# Substitutions in a nanobody directed at a Poribacteria aspartic protease

A glutamate stands out on one face of the Clan AA aspartic protease from Poribacteria bacterium, a charged residue on strands that also expose valine and isoleucine. A nanobody designed against this surface was varied stepwise, each variant being built on the running best and compared with it. All structures and binding outcomes were computed predictions, and none came from an experiment.

Target sequence: MVRGVVIDHSPYVEVEVFGNRSQTVVTALLDTGFSADLCLPIEIGIALGLELWDVVETELADGTLNLEPSYSAHINWNGELRMVDVILTYSDEALVGTGLLEGKSVNIDFRTGEVMIE

Starting nanobody: QVQLVETGGGLVQPGGSLRLSCTASGFTFSLGIMTWYRQAPGKQRELVAVIRLSSGLTNYTDSVRGRFTISRDNTKNMVYLQMNSLKPEDTAVYYCNVLTNSSWGQGTQVTVSS

Modelled complex:
Amino acid sequence: MVRGVVIDHSPYVEVEVFGNRSQTVVTALLDTGFSADLCLPIEIGIALGLELWDVVETELADGTLNLEPSYSAHINWNGELRMVDVILTYSDEALVGTGLLEGKSVNIDFRTGEVMIE
Amino acid sequence: QVQLVETGGGLVQPGGSLRLSCTASGFTFSLGIMTWYRQAPGKQRELVAVIRLSSGLTNYTDSVRGRFTISRDNTKNMVYLQMNSLKPEDTAVYYCNVLTNSSWGQGTQVTVSS
Repeated sequence: MVRGVVIDHSPYVEVEVFGNRSQTVVTALLDTGFSADLCLPIEIGIALGLELWDVVETELADGTLNLEPSYSAHINWNGELRMVDVILTYSDEALVGTGLLEGKSVNIDFRTGEVMIE
Repeated sequence: QVQLVETGGGLVQPGGSLRLSCTASGFTFSLGIMTWYRQAPGKQRELVAVIRLSSGLTNYTDSVRGRFTISRDNTKNMVYLQMNSLKPEDTAVYYCNVLTNSSWGQGTQVTVSS
């Protein structure tokens, strides 16, 4: 069971993330509009020593190519150690996406502020 | 391992005030979300208040909003719950915790009665 809370009208959970260099607990927004697993601020990814195994090129409408890093990490999620895909962001807000919610029931009670994923 | 110690409970009359304290160790305090929960006899433990330690942003369950205030002192690794306008319905054992910790401390008893 993953427990979370509502702060500033938004649901947050904490996730323990294991990288090659270190491990840390991050506070992440539960974002049902994010269809992947985990999004982390770049500075956290660097501190964890996440491995950059892939660089994905994306093409903008004007033909300009951008490089997007692709990472992986282990997390302690719902009491299980799990390998997940990680996207890095310039934002300071981490996200948990629907990739980690598949097969789970999510309850968010805005009256009490309780969040529960099971 | 996370260690949490709650203090400050006691017997108080309706309308009275108490301040609970939580001393925390075993995690990076400034990055956590700290919570207060309470449990009355025969009832499930319920969330009371939360604070995001990095920002100081807070939230409260509806039944205590406007009466209770959660606060922090990051230099002392402490979290507080100021409880004003106490009601008999607030009688419970109060627990602090960090969001990811599954173990609970002893708690501190708050009893509101005439």

Numbering is sequential along each chain and follows no antibody scheme. In the starting model, the glutamate, target Glu14, met binder Ile33 of CDR1 and Leu99 and Thr100 of CDR3. The binder's CDR2 covered target Val5 to Ile7, while its framework reached target Arg111 to Glu114.

## L31F and L99D

Binder Leu31, in CDR1, grazed target Glu14 and Thr27, whereas Leu99 lay against target Arg3, Gly4, Val5, Val13 and Glu14. With phenylalanine and aspartate in their respective places, predicted binding was far weaker. No reliable pose emerged, plausibly because a short, charged side chain could not replace leucine against the target's valines.

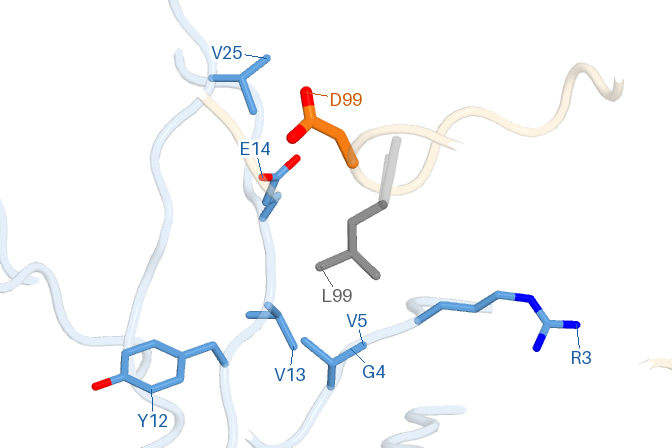
Close-up of L99D, with the old side chain gray, the new one orange and target residues, including Arg3, Val5 and Glu14, blue. Only one of the repeated predictions is pictured each time, with dashes for its possible hydrogen bonds; the text follows the consensus of the predictions, so the two can differ.

## L57V and L99M

Valine replaced binder Leu57, which rested on target Ile7 from CDR2, and methionine replaced Leu99 beside the target's valines. Predicted binding was about the same, and the starting design was retained. Val57 touched target Ile7 and Asp8, while Met99 kept the leucine's partners except Arg3. Although binder Ile33 and Arg52 lost some packing, a flexible hydrophobic chain seemed acceptable at position 99.

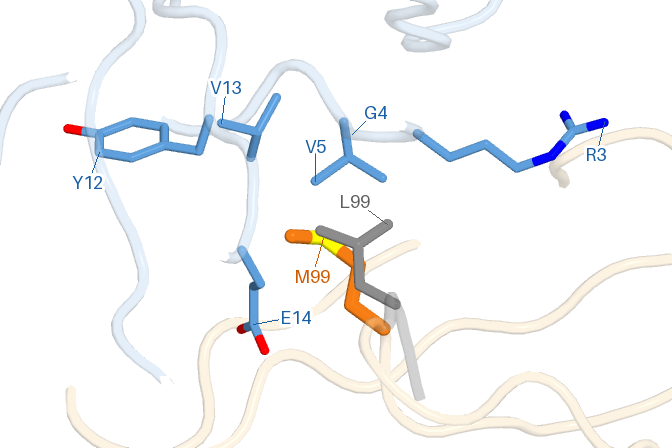
L99M beside target Gly4, Val5, Val13 and Glu14.

## R52K and N59Q

In CDR2, binder Arg52 touched target Thr27 and formed a salt bridge with Glu93, while Asn59 hydrogen-bonded to the backbone of target Val6. The variant carrying lysine and glutamine was predicted to bind far worse. Lys52 kept the salt bridge and lay against target Tyr12, but Gln59 lost the hydrogen bond, perhaps because its amide sat one carbon farther out. Some framework contacts also disappeared, and new backbone hydrogen bonds from binder Leu31 and Thr100 apparently did not compensate.

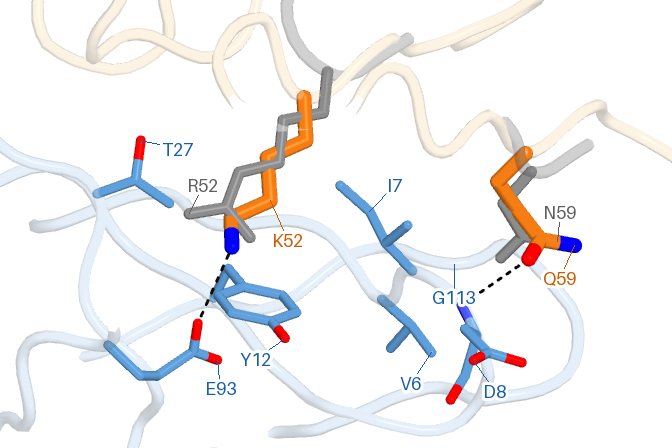
R52K and N59Q with target Val6, Tyr12, Thr27 and Glu93.

## G32N and L57P

Binder Gly32, in light contact with target Glu14, became asparagine, and Leu57, on target Ile7, became proline. The pair was expected to hurt binding severely, and the nanobody could not be placed with confidence. Proline may have distorted the CDR2 backbone, although its effect was not isolated.

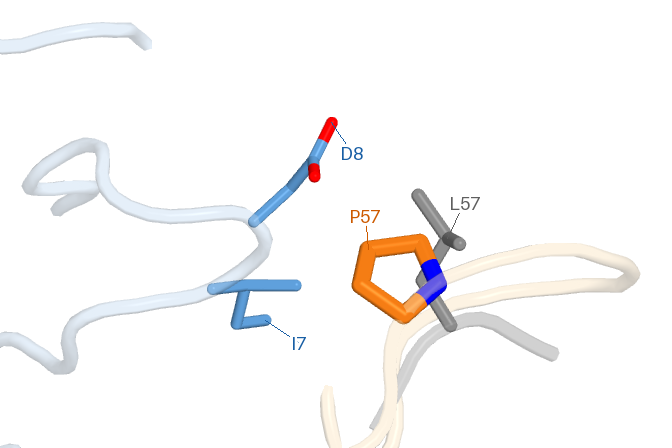
L57P next to target Ile7 and Asp8.

## N59L and L99Y

Leucine replaced binder Asn59, the hydrogen-bond partner of target Val6, and tyrosine replaced Leu99 over target Gly4 and Val5. Predicted binding was much weaker, with no dependable pose. A leucine side chain cannot form that hydrogen bond, and the tyrosine ring may have been too bulky for its site.

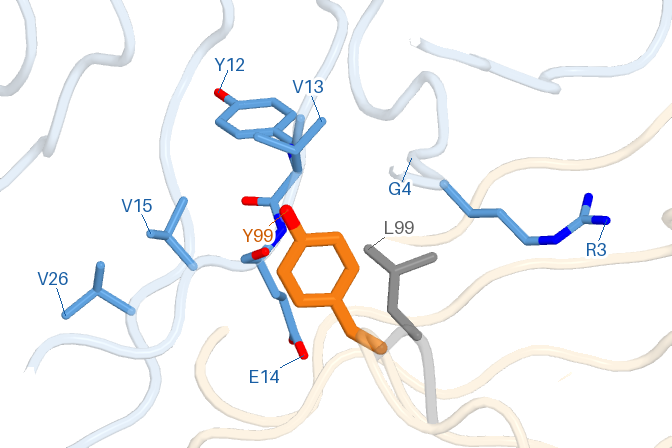
L99Y among target Arg3, Gly4, Val13 and Glu14.

## V98P and L99H

In CDR3, binder Val98, which brushed target Glu14, became proline, while Leu99, against target Arg3 to Val5, became histidine. This variant was predicted to bind much worse, and its placement was uncertain. Proline removes a backbone hydrogen-bond donor and histidine introduces a polar ring, so either could have unsettled the loop.

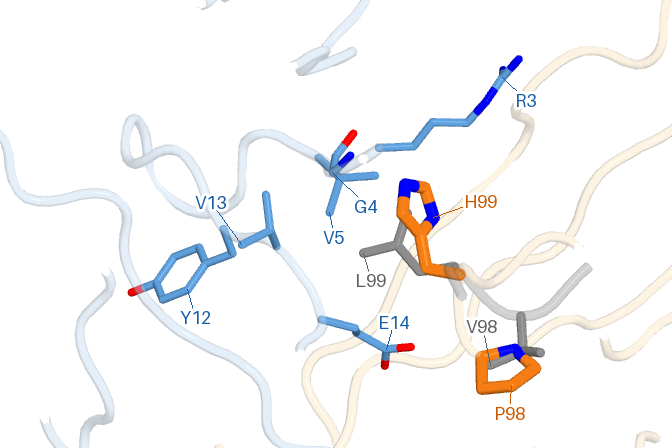
V98P and L99H near target Arg3, Val5 and Glu14.

## V50T and L99Y

Binder Val50 in CDR2 covered target Val5 and Ile7, sharing the former with Leu99. Changing these binder residues to threonine and tyrosine greatly weakened predicted binding and left no credible pose. Threonine resembles valine in shape but would bring a hydroxyl onto a nonpolar patch. The tyrosine, common to this and an earlier rejected variant, was also suspect.

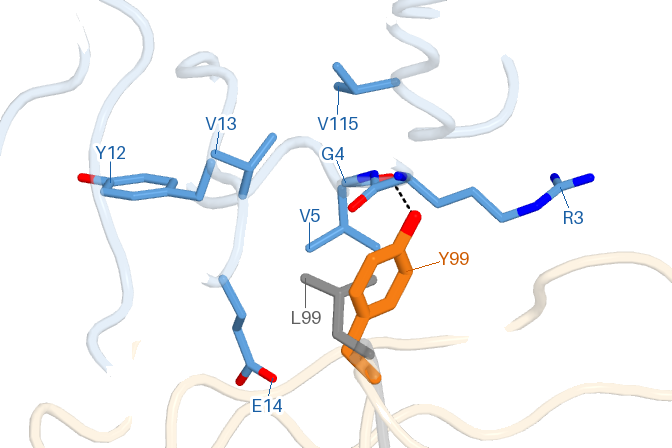
L99Y with target Gly4, Val5, Tyr12 and Val13.

## L57A and T100A

Alanine replaced both binder Leu57, on target Ile7, and Thr100, on target Glu14. Predicted binding was stronger, and this variant became the running best. Ala57 only skimmed target Ile7 and Asp8, suggesting that the leucine's packing was dispensable. Ala100 stayed against Glu14 and added a backbone hydrogen bond to it, possibly through a closer approach, but the gain could not be assigned to either substitution alone.

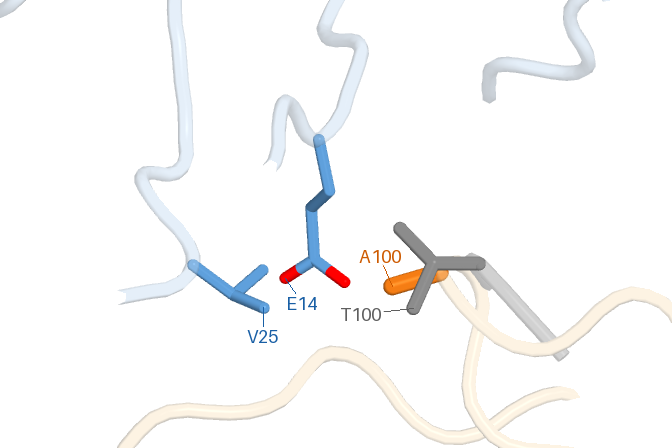
T100A beside target Glu14 and Val25.

## L31I, I33E and N59Y

Binder Ile33 lay on target Val5, Ile7 and Thr27, with its backbone hydrogen-bonded to Glu14. It became glutamate, while the peripheral Leu31 became isoleucine and Asn59, bonded to target Val6, became tyrosine. The combination was expected to hurt greatly. The nanobody adopted a different pose, with Ile31 on target Val55, Glu33 on target Tyr71, and Tyr59 on target Ile42, Glu43 and Tyr90. A negative charge near Glu14 and the loss of the asparagine probably disfavored the original site.

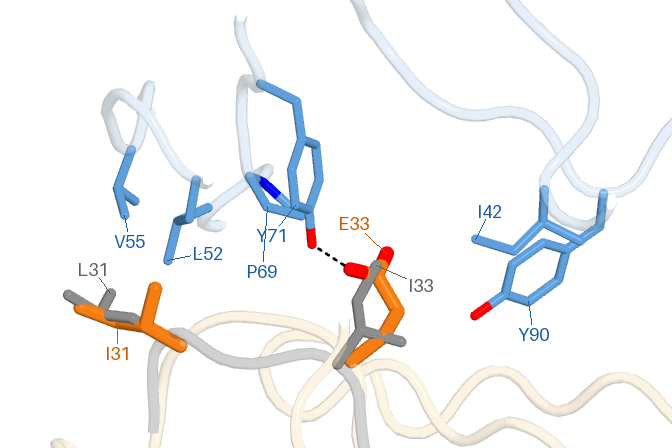
I33E and L31I with target Ile42, Val55, Tyr71 and Tyr90.

## G32M, L53S and A100T

Methionine replaced binder Gly32, which scarcely reached target Glu14, and serine replaced Leu53, which had no consistent target contact. Ala100, hydrogen-bonded to Glu14, reverted to threonine. The variant was predicted to bind better and was carried forward.

Met32 lay across target Glu14 and Val25, Ser53 remained without a steady partner, and Thr100 kept the packing but lost the hydrogen bond. Elsewhere, binder Arg52 gained contact with target Ile7 and Tyr12, Val98 formed a backbone hydrogen bond to target Arg3, and Ile33 left target Ile7. The surface buried by methionine was a plausible, though unisolated, source of the gain.

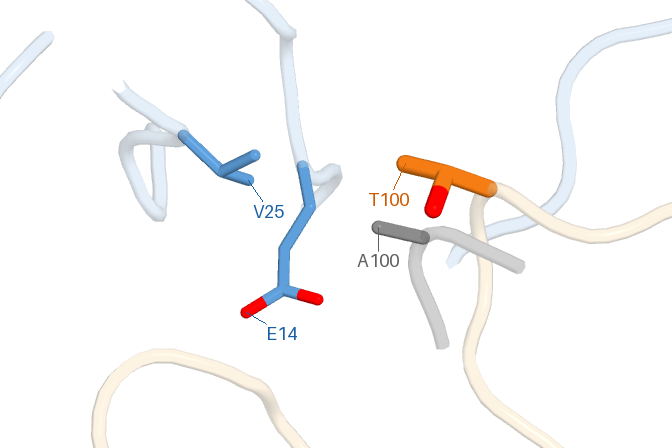
A100T alongside target Glu14 and Val25.

## T35D, N97W and T100I

Binder Thr35 and Asn97 lightly touched target Val5 and Arg3, respectively, and Thr100 rested on target Glu14. With aspartate, tryptophan and isoleucine at these positions, predicted binding was far weaker. No pose was trustworthy enough to explain why, but charge beside Val5 or crowding near Arg3 could have contributed.

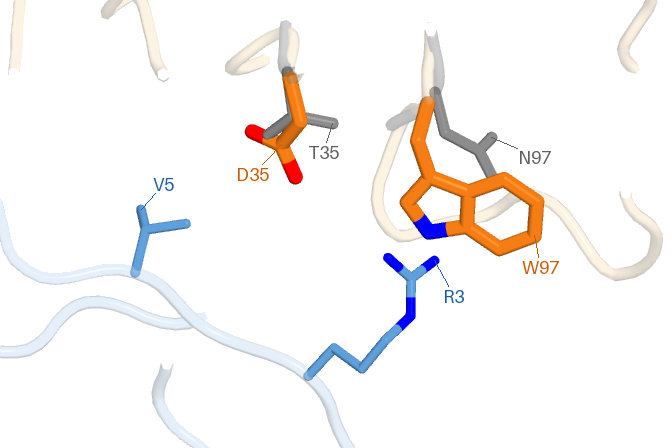
T35D and N97W near target Arg3 and Val5.

## L99N and T100S

In the running best, binder Leu99 made a backbone hydrogen bond to target Arg3 and contacted Arg3, Gly4, Val5 and Glu14, the last shared with binder Thr100. Replacing the pair with asparagine and serine was expected to hurt binding badly. The complex was poorly defined. Asparagine is close to leucine in size, so its polarity was a likely liability.

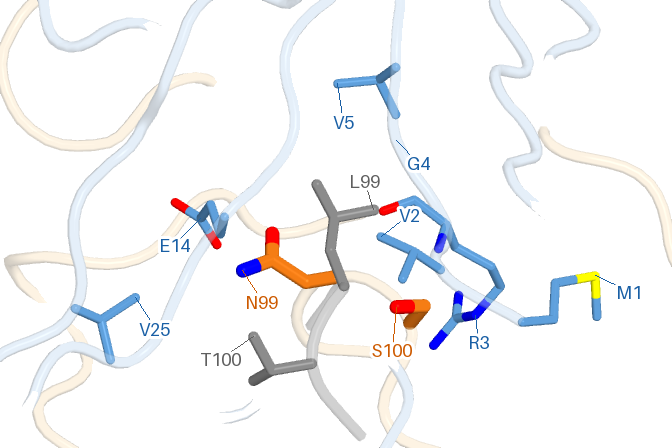
L99N and T100S with target Arg3, Val5, Glu14 and Val25.

## N59V and L99Q

Valine took the place of binder Asn59, bonded to the target's Val6 backbone, and glutamine that of Leu99, over target Gly4 and Val5. The variant was predicted to bind far worse and had no convincing pose. The exchange probably mismatched both sites, removing an amide that made a hydrogen bond and adding one where hydrocarbon had fitted.

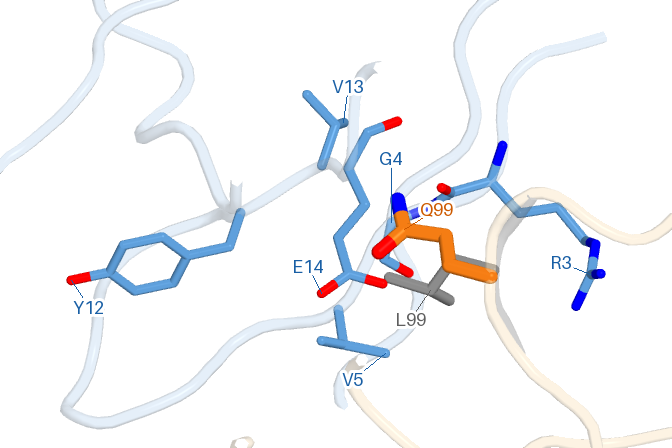
L99Q among target Arg3, Gly4, Val5 and Glu14.

## T35N and N101G

Binder Thr35, at the margin of target Val5, became asparagine, and Asn101, whose backbone hydrogen-bonded to target Arg3, became glycine. Much weaker binding was predicted, without a reliable arrangement of the chains. Glycine can still make backbone bonds, so any harm it did may have come from loosening CDR3. The larger residue at position 35 was an alternative cause.

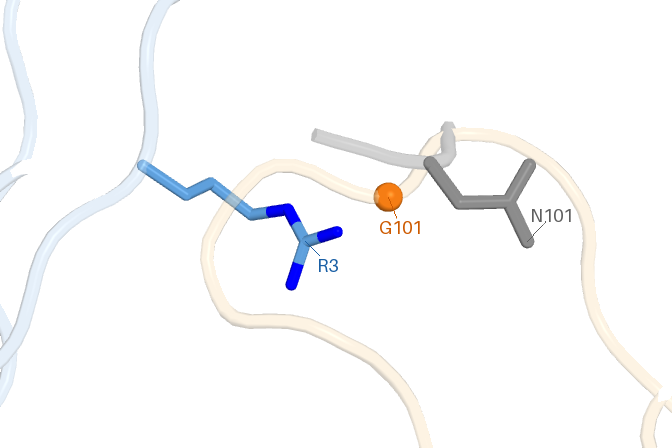
N101G beside target Arg3.

## I33L and A57L

Leucine replaced both binder Ile33, then against target Val5 and Glu14, and Ala57, which grazed target Ile7 and Asp8. Predicted binding weakened sharply, and the pose was uncertain. Since the starting design had accommodated Leu57, suspicion fell more on position 33, where the branching of isoleucine may matter as much as its hydrophobicity.

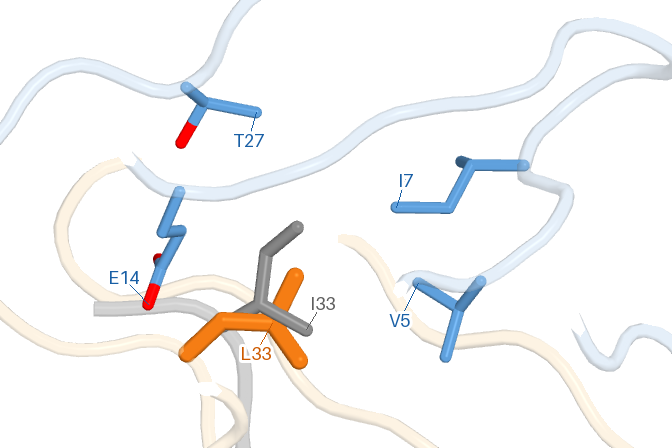
I33L with target Val5, Ile7, Glu14 and Thr27.

## L31I and R52M

Binder Leu31, loosely adjoining target Glu14, Thr24, Val25 and Thr27, became isoleucine. Arg52, which lay on target Ile7 and Tyr12 and hydrogen-bonded to the latter, became methionine. Together the substitutions were expected to help, giving a new running best. Ile31 remained peripheral, while Met52 preserved the packing without the hydrogen bond. The original salt bridge to target Glu93 was already absent, so an uncharged chain may have covered this patch with less cost in shedding water. A contribution from Ile31 could not be excluded.

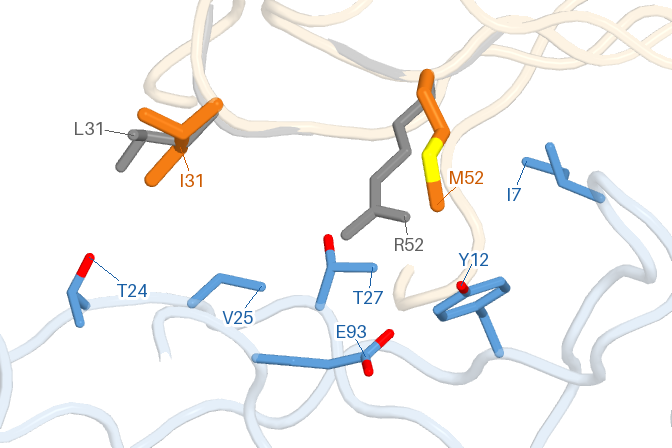
R52M and L31I with target Ile7, Tyr12, Val25 and Thr27.

## M32Y, V98E and L99H

Binder Met32 covered target Glu14 and Val25, while Val98 and Leu99 made backbone hydrogen bonds to target Arg3, the leucine also lying over Gly4 and Val5. Substituting tyrosine, glutamate and histidine, respectively, made predicted binding far weaker. No pose was assigned with confidence. The result was consistent with a need for a nonpolar chain at position 99, although the other substitutions could also have interfered.

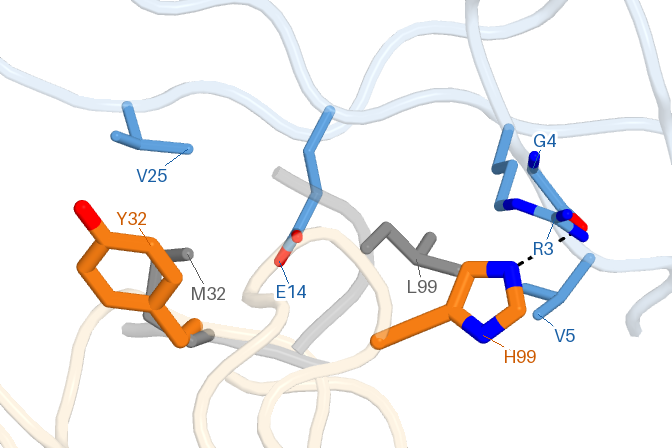
L99H and M32Y near target Arg3, Val5, Glu14 and Val25.

## The resulting design and the preferences of the site

The best design overall came from the L31I and R52M variant and was predicted to bind far better than the start. It carried L31I, G32M, R52M, L53S and L57A, with position 100 restored to threonine.

Final nanobody: QVQLVETGGGLVQPGGSLRLSCTASGFTFSIMIMTWYRQAPGKQRELVAVIMSSSGATNYTDSVRGRFTISRDNTKNMVYLQMNSLKPEDTAVYYCNVLTNSSWGQGTQVTVSS

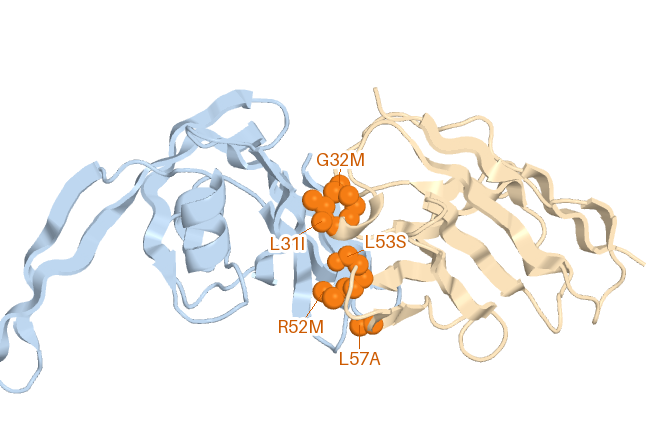
The final complex, with the target pale blue, the binder pale orange and side chains differing from the start as orange spheres.

The predictions favored nonpolar side chains spread across the target's strands. Binder Ile33, Leu47, Val50 and Leu99 gathered around target Val5, flanked by Met32 on target Glu14 and Val25 and by Met52 on target Ile7 and Tyr12. Position 99 appeared to need leucine or methionine, position 33 fared best with isoleucine, and alanine sufficed at 57. Either threonine or alanine served at 100.

The favored designs also kept hydrogen bonds around this core. In the final model, binder Asn59 and Asp62 engaged the target backbone at Val6 and Arg111, while binder Tyr37 and the CDR3 backbone held target Arg3, with Trp104 alongside.

The predictions argued against polar, charged or aromatic residues at binder position 99, against replacing Ile33, Thr35 or Asn59, and against introducing proline or glycine into the contacting loops. Because every variant combined substitutions, these preferences for individual positions remained inferences.